Swapping side chains in an antibody Fv

The target is a dinitrogenase iron-molybdenum cofactor biosynthesis domain-containing protein from the Terrabacteria group.

Target sequence: MKFAFLIMGDFNSTTDRAFIHNGQAQIIGVSNIQDATAVAKELYKDGIHCIELCGAFGEAGAKKIIDVTENKIPIGYITHLPEQYEVYKKFFNLNK

Starting Fv, with each chain numbered sequentially: VH: QVQLVESGPGRVKPSQTLSLTCTVSGDSIMNIFLAWNWIRQPAGKELEWIGRIGARGTTYYNPSLKSRVTISVDRSKNEFSLTLNSVTAADTAVYFCGRLLFVFGFDYWGQGTLVTVSS VL: AIQMTQSPSTLSASVGDRVTITCRASQDDYIIVAWYQQKPGKAPKLLIYDDSSLESGVPTRFSGSGSGTEFTLTISSLQPDDFASYYCQQQDNPFTFGRGTKVEIK

Computed backbone of the complex, before any changes:
């Protein structure tokens, strides 16, 4: 089983990678949706079994990753419990 | 509370260099999930994205301006700056700085500063 | 660069009207769209991000929809505060804005 997590931020997707368990699981930093779709397409070509996405992707971002992997592998993204919404918003300064 | 404030000269002579600074409070420019943008708008005209800089100094520039533009950070002052070389009257605009969290659009903007290019 | 063709350029409407503004991208490169409101002399204000997610503090009469190359901002019942210019923005590099739609009182 090969498994990848994509996280979004000011990352270089070539160098911002961490691997565990002989590369069976990895975390990859991506800089935007277009970088993420390129990484996902590369992973899919190389036989990745599933991809998890940080919450920054949302439903719209996740749909792009599903599309570039041809809807053939599991794609998930992180959501937050309702009681965590205000904690999340405060941390990222999303309340105005 | 997050606040962005543009500062710099309101007038620049043709062929000179336009320099602006955006002072950020309530957030850190060292935050790897954020990117810091410059946007401009000539009077009565469209918004134009100039470029952005991330916490690690990674820059992206509008290709139409790339040969003339530099964006930089000053970590000690929590500021980022715009330099635009060889200005002409076409560079007259209101200049805004903006915060980008992930890819969520620009959720905080400065009030804008008018820069006029004239003799 | 991806061009955003925004229509209409000007829209006359009355309070209570349903208003629809459209942006069409020149190509589908897995783009994500944001929408902004701008009043004269002010900075733009983010309304919608990720095509359809409502920004904090924005009234629920605003909604975003679309995918691929066509994206829409809808105001379900126009209010006096909504007479403004509206811009779409795509977030592939380089970021590009639509030319704007001015919503005016009829």
């Amino acid at each position: 089983m090969k498994f990848a997590f994509l996280i979004m931020g000011d990352f270089n997707s070539t160098t911002d990678r961490a691997f565990i368990h002989n590369g069976q699981a990895q975390i990859i930093g991506v800089s935007n949706i277009q970088d993420a779709t390129a990484v996902a397409k590369e992973l899919y070509k190389d036989g990745i079994h599933c991809i998890e996405l940080c919450g920054a992707f949302g439903e719209a971002g996740a749909k792009k990753i599903i599309d570039v992997t041809e809807n053939k592998i599991p794609i998930g993204y992180i959501t937050h419990l309702p009681e965590q919404y205000e904690v999340y918003k405060k941390f990222f300064n999303l309340n105005k | 509370q997050v606040q962005l404030v543009e500062s710099g000269p309101g007038r620049v002579k043709p062929s000179q260099t336009l320099s602006l600074t955006c002072t950020v409070s309530g957030d850190s420019i060292m935050n790897i999930f954020l990117a810091w943008n410059w946007i401009r708008q000539p009077a009565g005209k469209e918004l134009e994205w100039i470029g952005r800089i991330g916490a690690r100094g990674t820059t992206y520039y509008n290709p139409s301006l790339k040969s003339r533009v530099t964006i930089s950070v000053d970590r000690s002052k929590n500021e980022f700056s715009l330099t635009l070389n060889s200005v002409t009257a076409a560079d007259t605009a209101v200049y805004f700085c903006g915060r980008l969290l992930f890819v969520f659009g620009f959720d905080y903007w400065g009030q804008g500063t008018l820069v006029t290019v004239s003799s | 660069a991806i061009q955003m063709t925004q229509s209409p350029s000007t829209l006359s409407a009355s309070v209570g009207d349903r208003v629809t503004i459209t942006c069409r991208a020149s190509q589908d490169d897995y783009i994500i769209v944001a929408w902004y409101q701008q009043k004269p002399g002010k900075a733009p204000k983010l309304l919608i991000y990720d095509d359809s997610s409502l920004e904090s503090g924005v009234p629920t009469r605003f909604s975003g929809s679309g995918s691929g190359t066509e994206f829409t901002l809808t105001i379900s019942s126009l209010q006096p505060d909504d007479f403004a210019s509206y811009y779409c923005q795509q977030q592939d590099n380089p970021f590009t804005f639509g030319r704007g739609t001015k919503v005016e009182i009829k």

All structures and binding effects here are computed predictions rather than measurements.

Design 1. Is predicted binding diminished by VH F104->M and Y108->Q?

Result: No, it is about the same, and the starting Fv remains the current lead. VH Q108 gives up tyrosine's contacts with target N93, N95 and K96, while VH M104 trades target A56 for L94. New contacts elsewhere, with target F11, F57 and A60, may compensate.

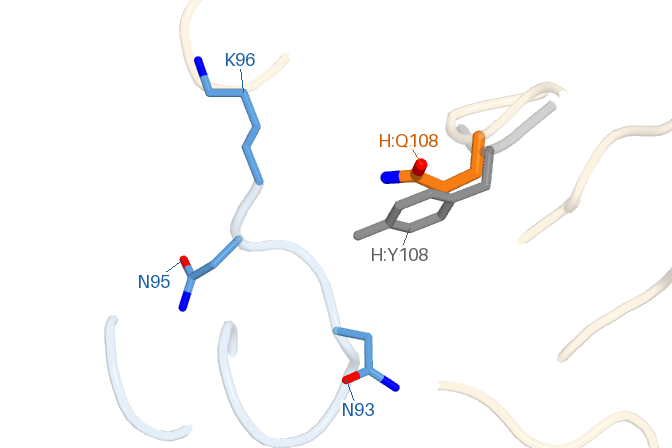
VH Y108->Q near target N93, N95 and K96, with the old side chain gray, the new one orange and target residues blue. Throughout, dashed lines are the polar contacts of just the one model drawn; only those that persist from model to model count as bonds in the text.

Design 2. Should I expect VL Y30->F and D92->Y to leave binding intact, or change it?

Result: Expect a change for the worse. VL F30 still rests against target T37, K64 and V68, and VL Y92 against target Q34. However, VL positions 29 and 30 lose their backbone hydrogen bonds to that glutamine, which may explain the decline.

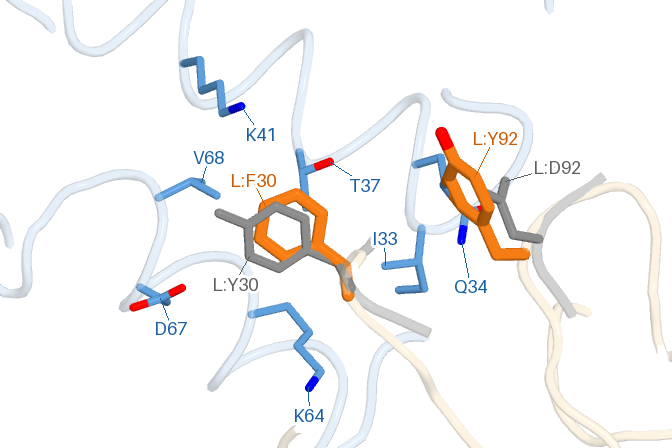
VL Y30->F and D92->Y near target Q34, T37, K64 and V68.

Design 3. True or false: with VH F104->Y and VL D50->I, the Fv is predicted to bind less well than the current lead.

Result: False; predicted binding improves, and this becomes the current lead. VH Y104 stays against target A56, and its added hydroxyl allows a hydrogen bond to that residue's backbone. Nonpolar VL I50 settles against target A60, which aspartate only grazed. Either swap could be responsible.

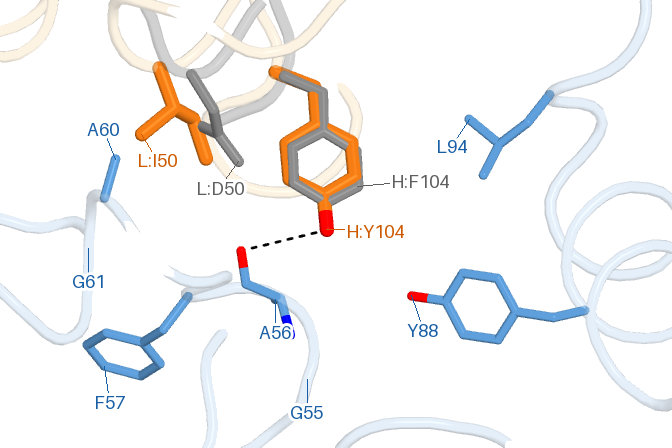
VH F104->Y and VL D50->I near target A56 and A60.

Design 4. Explain whether VH Y104->A with VL D92->N gains or loses predicted affinity against the current lead.

Result: It loses much of its predicted affinity. Alanine appears too short to reach target A56, giving up both packing and a hydrogen bond. VL N92 still meets target Q34, though its lost charge could also matter.

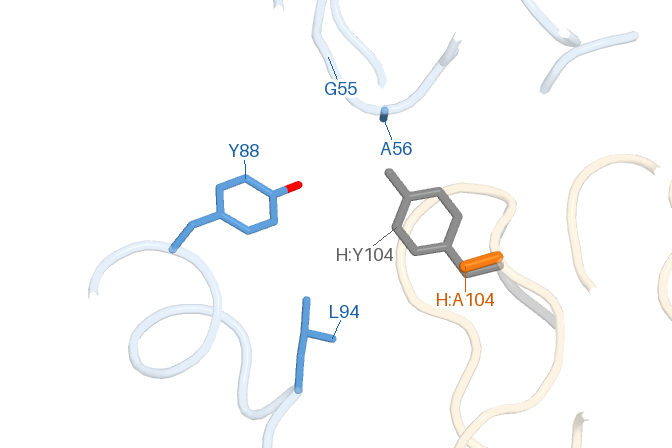
VH Y104->A near target A56, Y88 and L94.

Design 5. Is modelled binding diminished by VH F102->Y, VH V103->G and VL D92->S?

Result: Yes, the model has it diminished. The ring at VH 102 keeps target M8 but leaves A56 and F92 for G9, D10 and S31. The smaller VH G103 and VL S92 only skim the target, where valine and aspartate fitted closely.

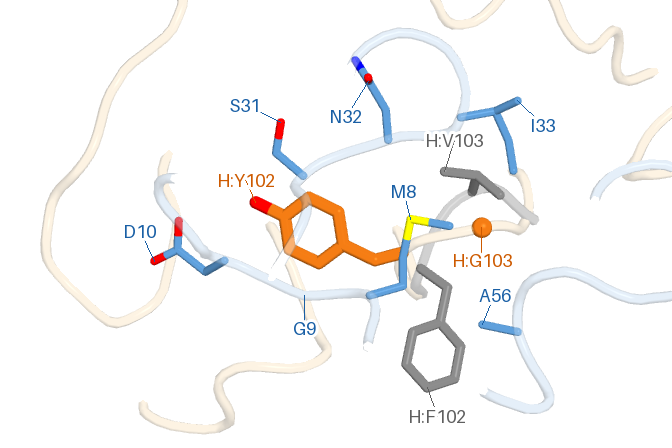
VH F102->Y and V103->G near target M8, G9, D10 and S31.

Design 6. Should I expect VL D29->N and Q91->N to preserve binding, or change it?

Result: Expect a change for the better; both swaps join the current lead. The old residues only brushed target Q34, whereas VL N91 and the backbone of VL N29 hydrogen-bond to it. Better pairing with this helix residue's polar amide plausibly explains the gain.

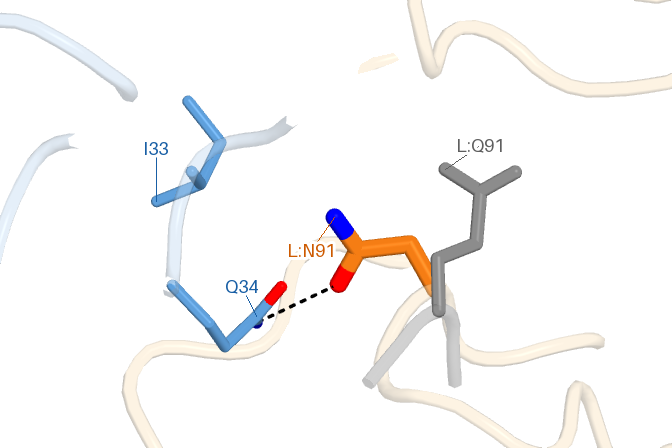
VL Q91->N near target I33 and Q34.

Design 7. True or false: with VH L101->D and V103->T, predicted binding falls below the current lead's.

Result: True, it is predicted to bind far less well. VH L101 nestled against target F92 and L94, a greasy patch that probably suits charged aspartate poorly. VH T103 exchanges target M8 and N32 for A56, and VH F33 and R99 also let go of target F92.

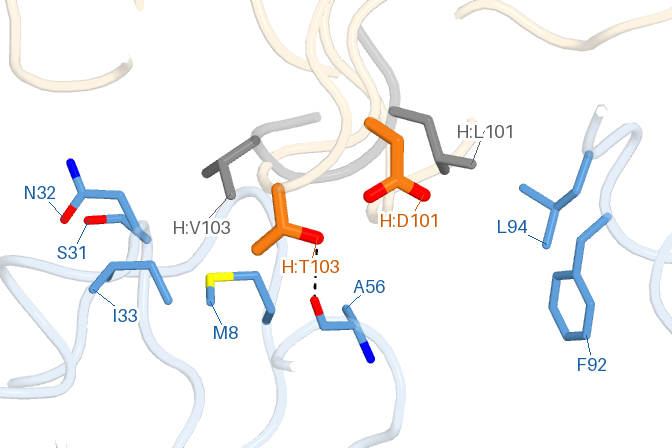
VH L101->D and V103->T near target M8, A56, F92 and L94.

Design 8. Explain whether VH I32->V with VL D92->N gains or loses computed affinity.

Result: Computed affinity drops far below the current lead's. VH V32 retains the backbone hydrogen bond with target D10 and the packing against F11, while VL N92 stays against target Q34. The contacts do not explain this loss.

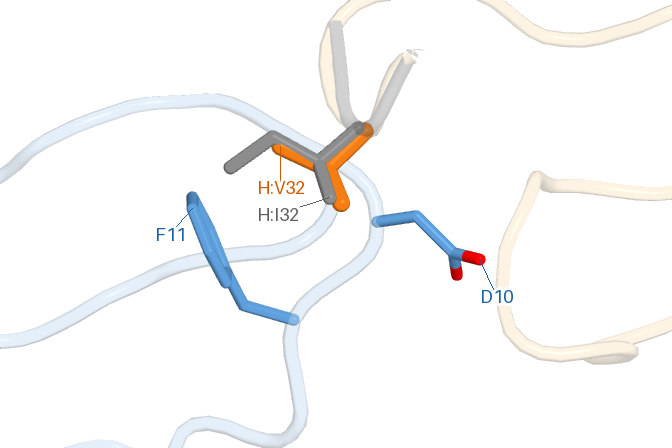
VH I32->V near target D10 and F11.

Design 9. Is predicted binding diminished by VH I32->R and R99->L?

Result: Yes, greatly. VH R32 keeps isoleucine's contacts and adds a salt bridge to target D16. But VH L99 cannot replace arginine's hydrogen bond to the target F92 backbone, and VH G26 loses its bond to target N93. These losses may outweigh the new charge pair.

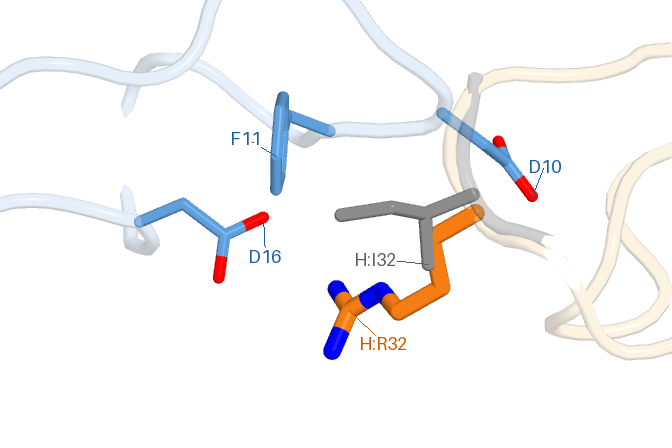
VH I32->R near target D10, F11 and D16.

Design 10. Should I expect VH F102->Y, VH V103->G and VL I50->D to leave binding intact, or change it?

Result: Expect an improvement; this becomes the current lead. VH Y102 keeps target M8 and trades A56 and F92 for G9 and D10. VH G103 sheds valine's packing, and VH Y104 leaves target A56. VL D50, like the isoleucine it replaces, makes only glancing contact, while VL I32 gains packing against target I33 and A60.

The same VH swaps fared worse in design 5, with different residues at VL 29, 50, 91 and 92, so the accompanying VL sequence appears to matter.

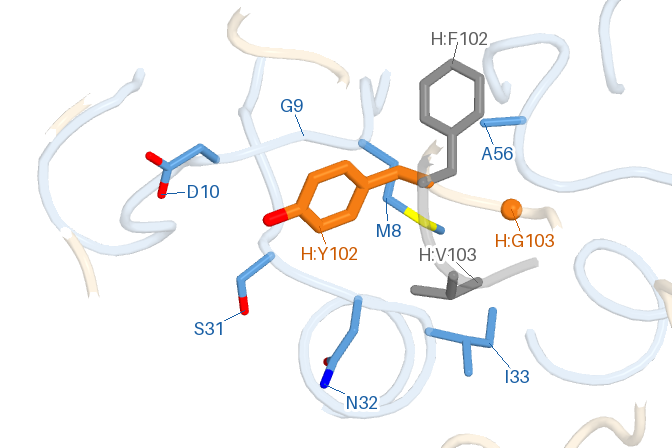
VH F102->Y and V103->G near target M8, G9, D10 and A56.

Design 11. True or false: with VH L34->A, VL Y30->G and VL N91->Q, modelled binding falls short of the current lead's.

Result: True, modelled binding is far weaker. VL G30 keeps its backbone bond to target Q34 but has no ring to cover T37, K64 and V68. VL Q91 loses asparagine's hydrogen bond to target Q34. Both losses plausibly contribute; VH 34 has no stable target contact before or after.

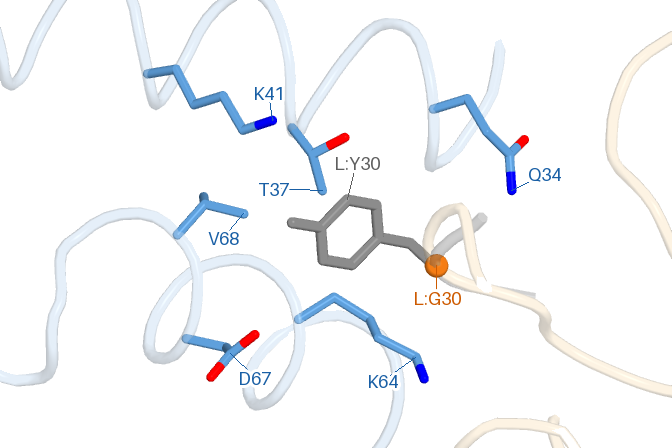
VL Y30->G near target Q34, T37, K64 and V68.

Design 12. Explain whether VH G54->N with VL E55->Q gains or loses predicted affinity against the current lead.

Result: It loses predicted affinity. VH N54 hydrogen-bonds to target D10, which glycine scarcely reached, but VH T58 loses its own bond there, suggesting that one partner merely displaces another. VL 55 has little target contact either way.

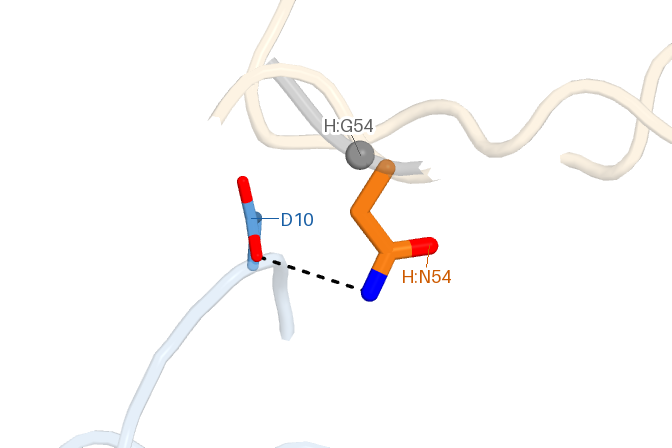
VH G54->N near target D10.

Design 13. Is computed binding diminished by VL N91->H and D92->S?

Result: Yes, it is computed to be weaker. VL H91 loses the hydrogen bond to target Q34, perhaps because its ring cannot match the geometry of asparagine's amide. VL S92 still lies against that glutamine.

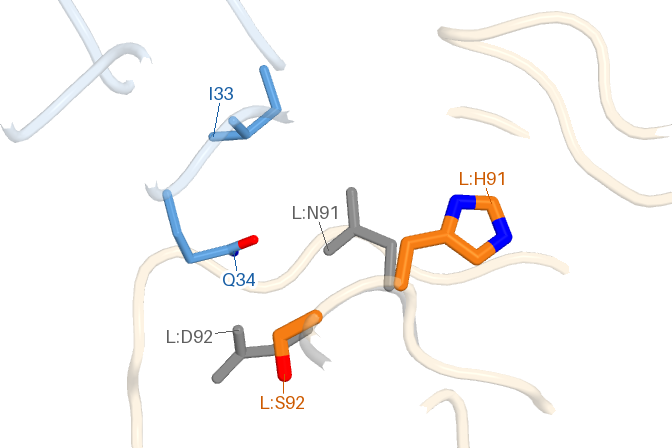
VL N91->H and D92->S near target I33 and Q34.

Design 14. Should I expect VH G26->T, VL N29->Q and VL I32->F to preserve binding, or change it?

Result: Expect a large change for the worse. The bulkier VL F32 adds target G61 and K64 to its contacts, but backbone hydrogen bonds vanish from VH 26 to target N93 and from VL 29 to target Q34. Extra packing apparently fails to compensate.

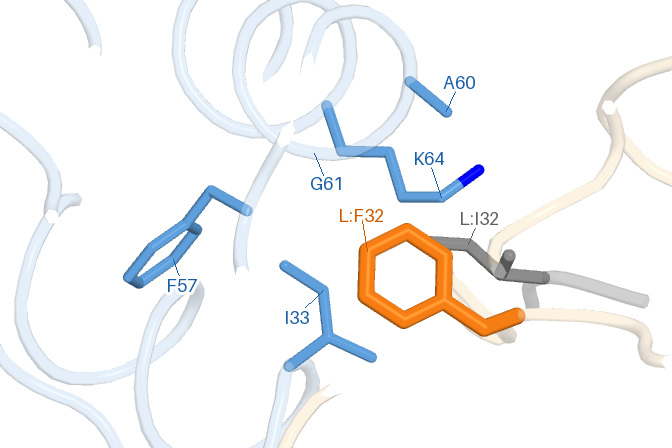
VL I32->F near target I33, A60, G61 and K64.

Design 15. True or false: with VH R52->P and VL N93->V, the Fv is predicted to bind less well than the current lead.

Result: True, predicted binding weakens. The contacts offer no explanation: before and after, VH 52 has no lasting target contact and VL 93 only grazes target N32. Proline might disturb the CDR-H2 backbone.

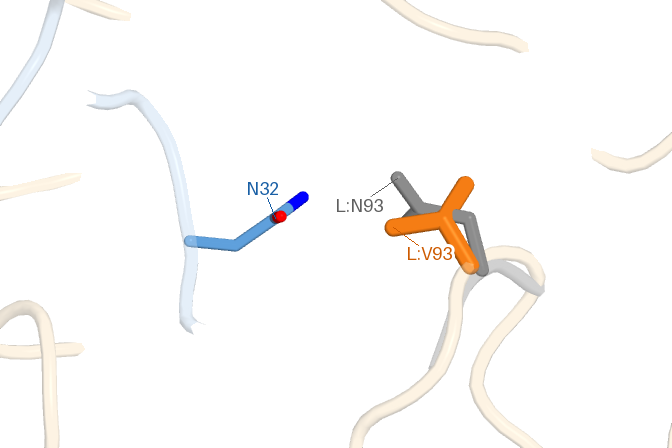
VL N93->V near target N32.

The best overall is design 10, predicted to bind far better than the start, with a confidently modelled interface. It carries VH F102->Y, V103->G and F104->Y, plus VL D29->N and Q91->N; VL 50 is back to aspartate.

Final sequence: VH: QVQLVESGPGRVKPSQTLSLTCTVSGDSIMNIFLAWNWIRQPAGKELEWIGRIGARGTTYYNPSLKSRVTISVDRSKNEFSLTLNSVTAADTAVYFCGRLLYGYGFDYWGQGTLVTVSS VL: AIQMTQSPSTLSASVGDRVTITCRASQDNYIIVAWYQQKPGKAPKLLIYDDSSLESGVPTRFSGSGSGTEFTLTISSLQPDDFASYYCQQNDNPFTFGRGTKVEIK

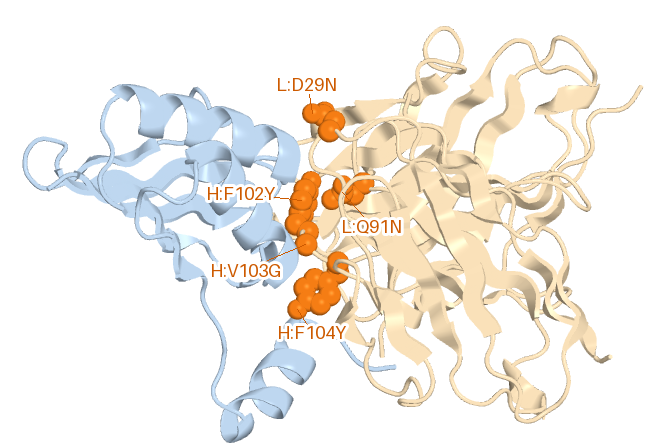
The final complex, with the target pale blue, the Fv pale orange and side chains that differ from the start as orange spheres.

The predictions favor hydrogen bonds to target Q34 from VL N91 and the backbones of VL N29 and Y30, with an aromatic ring at VL 30 covering target T37, K64 and V68. Along target M8 to F11, they favor packing from VH I32 and, in this VL setting, VH Y102 beside G103, while VH A55, R56 and T58 hydrogen-bond to target D10. Around target F92 to L94, they favor nonpolar VH L101, aromatic VH Y104 and hydrogen bonds from VH G26 and R99.

They disfavor designs that put a negative charge at VH 101, strip the ring from VL 30, shrink VH 104 to alanine or replace VL D92. No swap is tested alone, so each preference is an inference from combinations.